# Minibinder substitutions against an Actinomycetes acyl-CoA thioesterase

The target was an acyl-CoA thioesterase from Actinomycetes.

Target sequence: MEGARRMMADDAASAALGIELTELAEGAADCRMTVTPAMINGHGLCHGGYVFLLADTAFACACNSHGPVTVAAGAEIVFVSPAREGEVLTASARERTRFGRSGVYDITVRGEDERVVAEFRGRSRTLREGP

Starting binder: GRDPYPGETVDIEFEPPESPDEPPRIVYVGATSDSPEARDLARLIVRLAAEKRGIPPPSDEEFLRALRRR

Modelled complex:
């Protein structure tokens, strides 16, 4: 678990967006982000890129919760509903399975009233031990 | 809402390095829509994902090439 916390401490991009790790366990992580005016598109809605980054951060924390350095091999996000300025978004990452050096994680991003904003699936790859 | 659209899907592929000492190499992206709005969304996603990982974002030419592979 300390590997995921150290990774968050070194993540300047997430810090700049106010992404906070709120829960961490083996194979699981929750993150939170408030939608700021800087994140708003021309229609008054949160740009999907920031929704993605929130989910991606929760994914990274969950897959690095076991200790070995683990990175993304791929990710898919489906946008379900928009988020608005001032809304607090939560991303809940949960491990579905691990096999070999690979893992699959599901992340749901929710807004107010538990409304689903996006569904994200991440595929992880644990890197080989260095010398 | 308008951006992102409900049901819009974006996927991204990385080439993980063989060891922690090597940088990630390639970012590929796909989207279910070919609208300008979907392209802008995918471009922002790729830029943010690259920035988070400490790698240079792809050029516009590289991005468009990666997008068309889907």

All structures and outcomes here were computed, and none was tested by experiment.

Trial 1. E8→I + D11→S, in the binder's first strand, was predicted to favor binding over the starting design. Binder position 8 kept its backbone hydrogen bond to target F79, and position 11 still lay against target E76. Removing an acid beside E76 may have eased charge repulsion, although neither substitution was tested alone. This became the reference, the best design so far, on which the next trial was built.

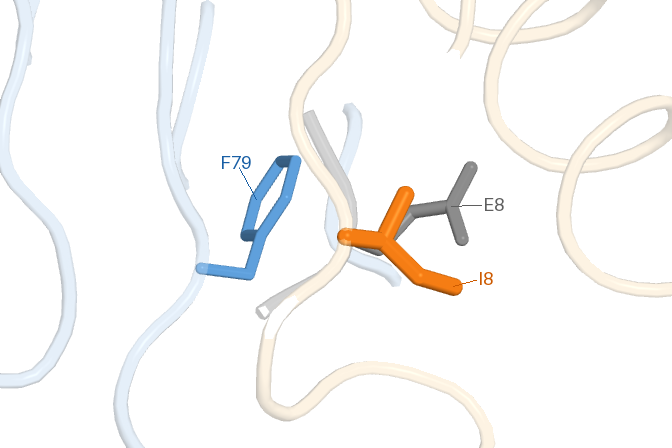
E8→I beside target F79, with the old side chain in gray, the new one in orange and target residues in blue. Each close-up shows one of several predicted models, with close polar atoms joined by dashes; a bond that most other predictions lack is treated as absent in the text.

Trial 2. For E13→D + I45→R, expected binding was far weaker than the reference's. Binder E13 had formed a salt bridge with target R123, and I45, in the first helix, had rested on target F52 and F79. The variant could not be placed reliably, so its contacts were unknown. A charge against two aromatic rings was a plausible cause, but the shorter acid may also have contributed. The reference stayed.

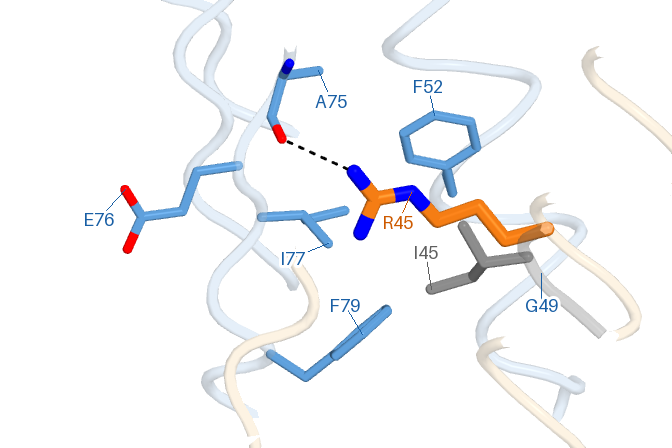
I45→R with target G49, F52, A75, E76, I77 and F79.

Trial 3. The binder with R2→S was a predicted hit comparable to the reference. Binder loop residue R2 had only grazed target H43 and L45, and serine made no lasting contact, so there was apparently little to lose. The substitution was not kept.

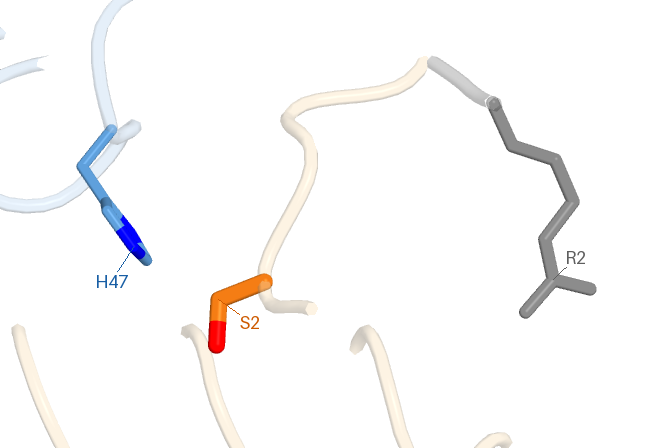
R2→S near target H47, with the old binder overlaid on the new pose.

Trial 4. P6→R + V10→Y was predicted to favor binding. Binder loop residue P6 had only brushed the target, whereas R6 hydrogen-bonded to the backbone of target V80. Binder Y10 kept the strand's backbone bond to target I77 and added packing against I77 and F79, a nonpolar surface suited to a ring. Either gain could have mattered, and the pair entered the reference.

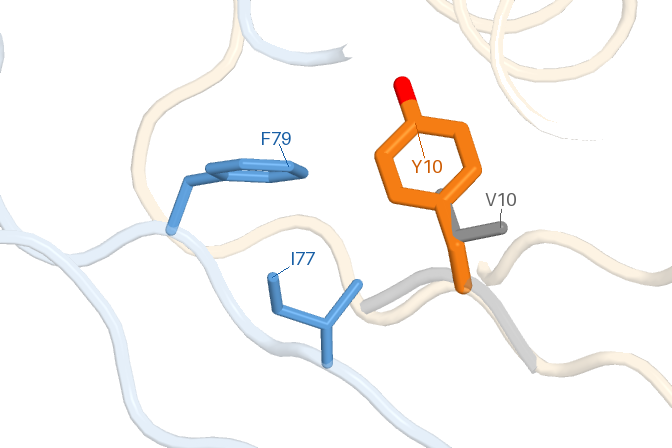
V10→Y with target I77 and F79.

Trial 5. With P4→S + G7→M, expected binding was on par with the reference's. Binder position 4 let go of target H43, position 7 traded its backbone bond to target F79 for packing on V78, and R6 lost its bond to target V80. New packing by binder T9 on target E76 and V78 may have helped offset these losses. Neither substitution was retained.

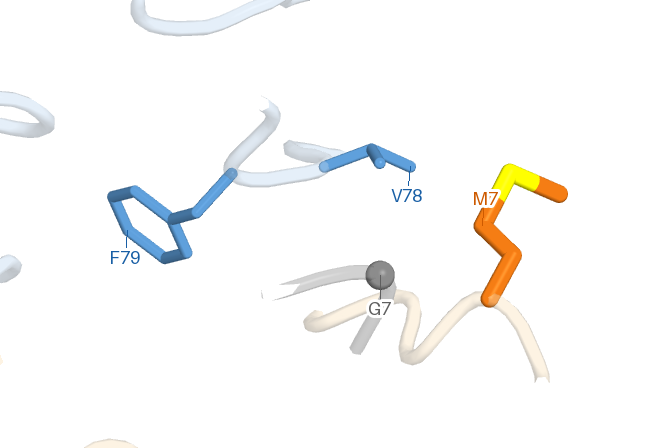
G7→M with target V78 and F79.

Trial 6. The binder with S19→G + L48→P was a far weaker predicted hit than the reference. Binder position 19 only skimmed target L127 in either form. In the helix, P48 still met target L53 but lost G49, as did binder L44. Proline lacks the backbone NH that a helix needs and probably distorted this one, though glycine may also have loosened the loop, where binder P20 left target L127. Both were discarded.

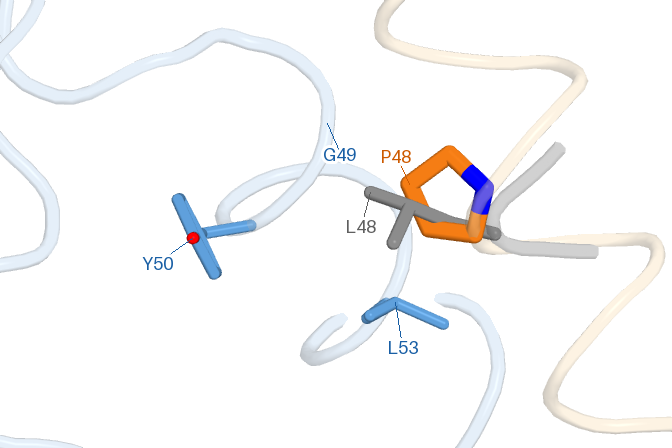
L48→P with target G49, Y50 and L53.

Trial 7. Y10→R, in the binder's strand, was predicted to strongly disfavor binding. The backbone bond to target I77 survived, but side-chain packing on I77 and F79 vanished. Binder I45 also left target F79, and R6 lost its bond to target V80, while Y5 gained contacts with target N41, H47 and G48. A charged side chain seemed poorly suited to this nonpolar patch, and the reference kept Y10.

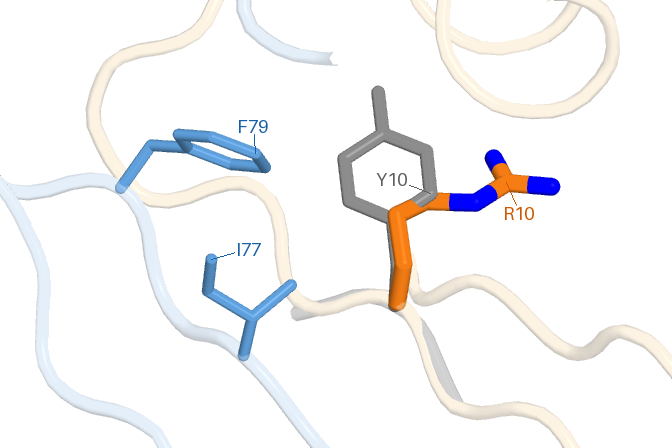
Y10→R with target I77 and F79.

Trial 8. For E13→W, expected binding was level with the reference's. The binder gave up its salt bridge to target R123, and the tryptophan lay against target A73, G74 and R123 instead. Packing by a broad ring appeared to compensate for the lost charge pair. The reference did not change.

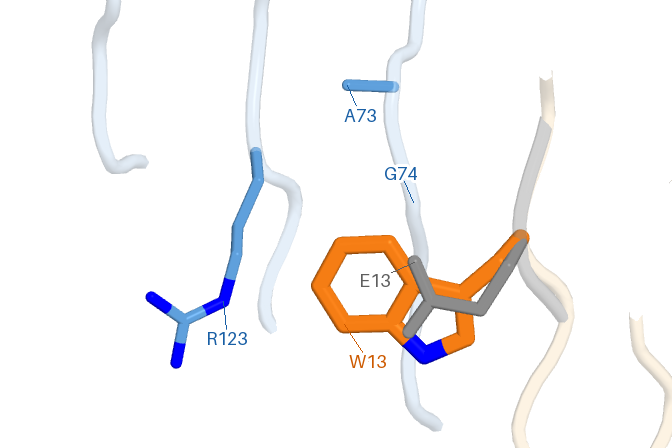
E13→W with target A73, G74 and R123.

Trial 9. The binder with Y5→Q was a stronger predicted hit than the reference. In the binder's opening loop, tyrosine had made only glancing contact with target N41, H43 and F79. Glutamine hydrogen-bonded to the backbone of target G48 and lay against F79. Its slim, flexible amide probably suited the backbone there better than a ring, even though binder Y10 lost packing on target I77 and I45 on F79. Q5 was carried forward.

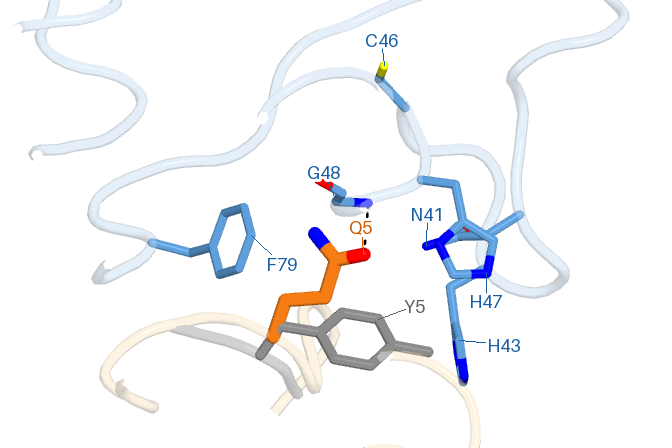
Y5→Q with target N41, H43, C46, H47, G48 and F79.

Trial 10. Y10→K was predicted to disfavor binding by a wide margin. Like arginine, lysine preserved the backbone bond to target I77 but gave up packing on F79. Backbone bonds gained by binder Q5 and I8 did not make up the difference. Two positive residues had now fared alike, suggesting that this site tolerated their charge poorly. Lysine was rejected.

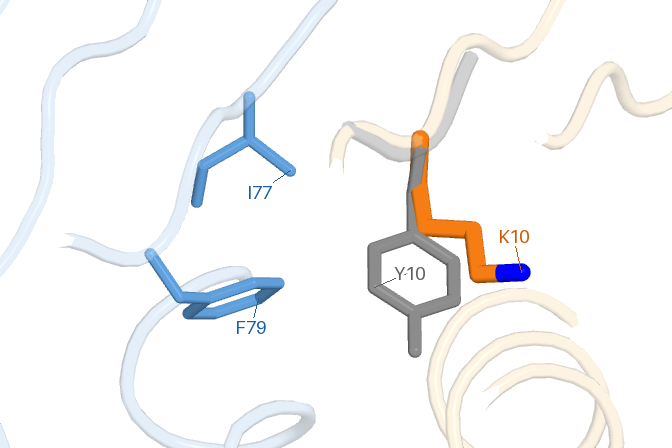
Y10→K with target I77 and F79.

Trial 11. With R6→N, expected binding was weaker than the reference's. The binder lost its hydrogen bond to the backbone of target V80, and asparagine sat only loosely beside target F79 through P82. The shorter side chain probably lacked the reach, so R6 stayed.

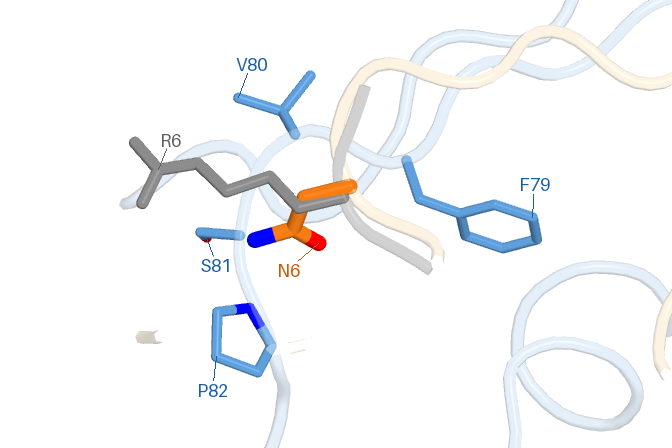
R6→N with target F79, V80, S81 and P82.

Trial 12. The binder with L41→I + L48→Y was a weaker predicted hit than the reference. Binder L41 had sat against target H47, G48 and F79, whereas isoleucine only grazed G49 and F79. Binder Y48 hydrogen-bonded to target Y50 and packed against Y50 and L53, but no longer against G49. A poorer fit of the helix may have outweighed the new bond, though the two effects could not be separated. Both leucines remained.

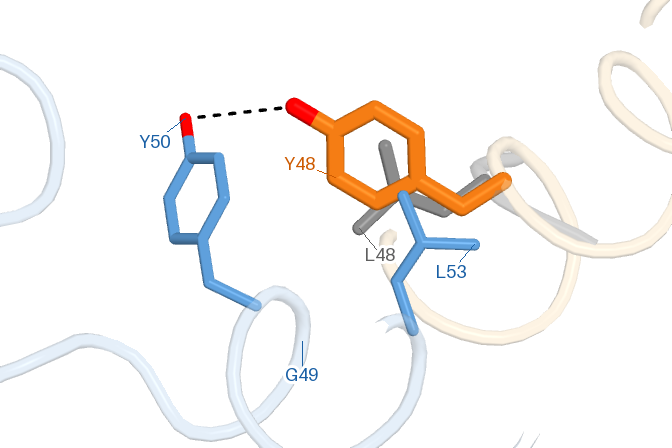
L48→Y with target G49, Y50 and L53.

Trial 13. I12→V + K52→P was predicted to disfavor binding. Binder V12 kept the backbone bond to target A75 but, one carbon smaller, lost packing on F52 and A75. Binder K52 had made a salt bridge with target D56, hydrogen bonds to the D56 backbone and T57, and packing on L53 and T57. Proline kept only faint contact and may have disturbed the helix. Either loss could explain the result, and the pair was dropped.

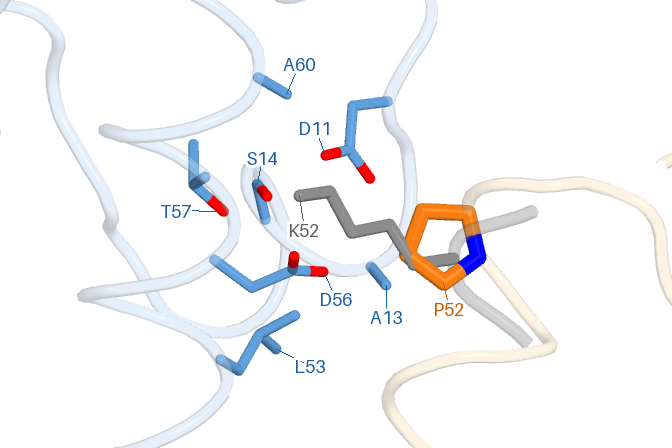
K52→P with target D11, A13, S14, L53, D56, T57 and A60.

Trial 14. For E18→R, expected binding was about the same as the reference's. Binder loop residue E18 had scarcely reached target R128, and arginine found no steady partner. Reversing a charge so peripheral seemed to matter little, and it was not adopted.

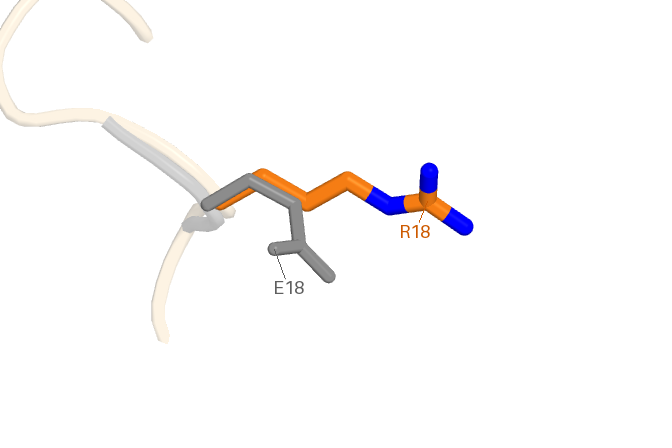
E18→R, with no target residue close enough to be drawn.

Trial 15. The binder with Y10→V + E13→F was a stronger predicted hit than the reference. Binder V10 held the backbone bond to target I77 without packing on F79, while F13 exchanged the salt bridge to target R123 for contact with G74, where the lack of a side chain leaves room for a ring. Binder Q5 and I8 gained bonds to the backbone of target C46 and F79. Valine favors strands and may have steadied the pairing, but neither substitution was isolated. The result suggested that charge, more than loss of the ring, had hurt at position 10. This became the reference.

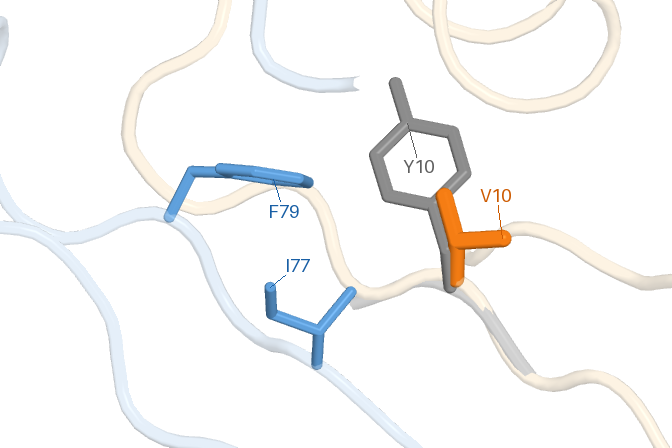
Y10→V with target I77 and F79.

Trial 16. D3→E + D40→E was predicted to strongly disfavor binding. In the binder's loop, E3 still touched target P82 but lost L45. In the helix, D40 had hydrogen-bonded to and packed against target H47, whereas E40 made no lasting contact, and binder L44 left target Y50. The charges were unchanged, so the extra length at one or both sites probably spoiled the fit. Both aspartates were kept.

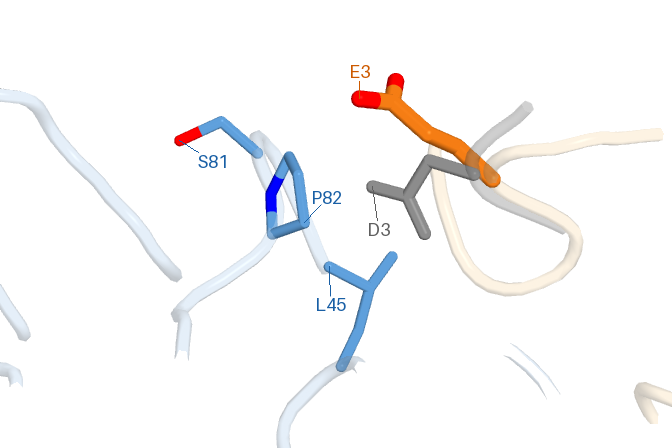
D3→E with target L45, S81 and P82.

Trial 17. With P16→V + G30→E, expected binding was on par with the reference's. Binder V16 kept the loop's packing on target A73 and R125 and added V71, while F13 lost target G74. Position 30, in the binder's second strand, had no steady target contact in either form. One small nonpolar residue apparently served as well as another at 16, and the reference stood.

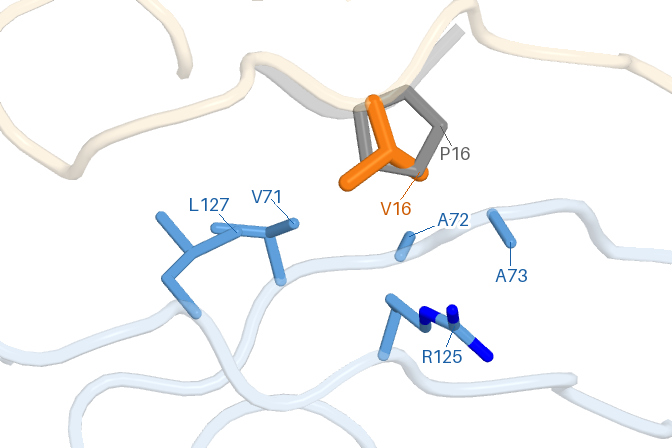
P16→V with target V71, A72, A73, R125 and L127.

The best design was that of trial 15, with Y5→Q + P6→R + E8→I + D11→S + E13→F relative to the start. Its predicted binding was far better than the starting design's, and its interface was modelled with confidence.

Final binder: GRDPQRGITVSIFFEPPESPDEPPRIVYVGATSDSPEARDLARLIVRLAAEKRGIPPPSDEEFLRALRRR

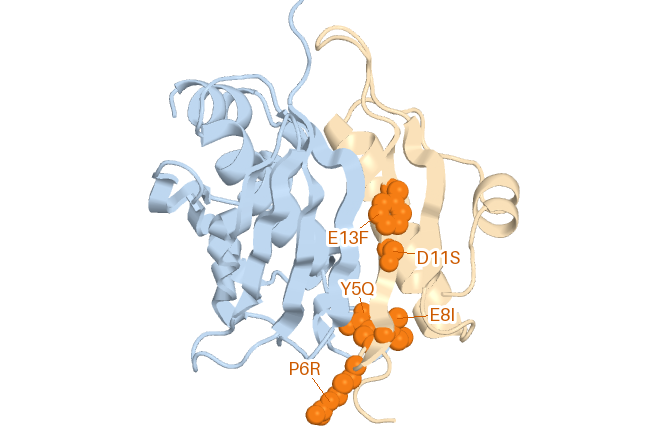
The final complex, with the target in pale blue, the binder in pale orange and side chains that differ from the start as orange spheres.

Overall, the predictions favored a binder strand paired with target A73, A75, I77 and F79 through the backbone of binder residues 7, 8, 10, 12 and 14. Along it, they favored valine or tyrosine at 10, isoleucine at 12 against target F52, and neutral serine at 11 beside target E76. Position 13 accepted an aromatic ring in place of its salt bridge. In the preceding binder loop, they favored polar residues long enough to bond to the target backbone, Q5 to C46 and G48, and R6 to V80.

On the binder's helix, the favored design kept nonpolar L41, L44, I45 and L48 against target H47 to L53 and F79, a short acid at 40 for target H47, and basic K52 and R53 for target D56. Binder positions 2, 18 and 30 appeared permissive. The predictions argued most directly against a positive charge at binder position 10 and against shortening R6 to asparagine. On the less certain evidence of paired substitutions, they also disfavored helix prolines, a charge at 45, reshaping the leucines at 41 and 48, and lengthening the aspartates at 3 and 40.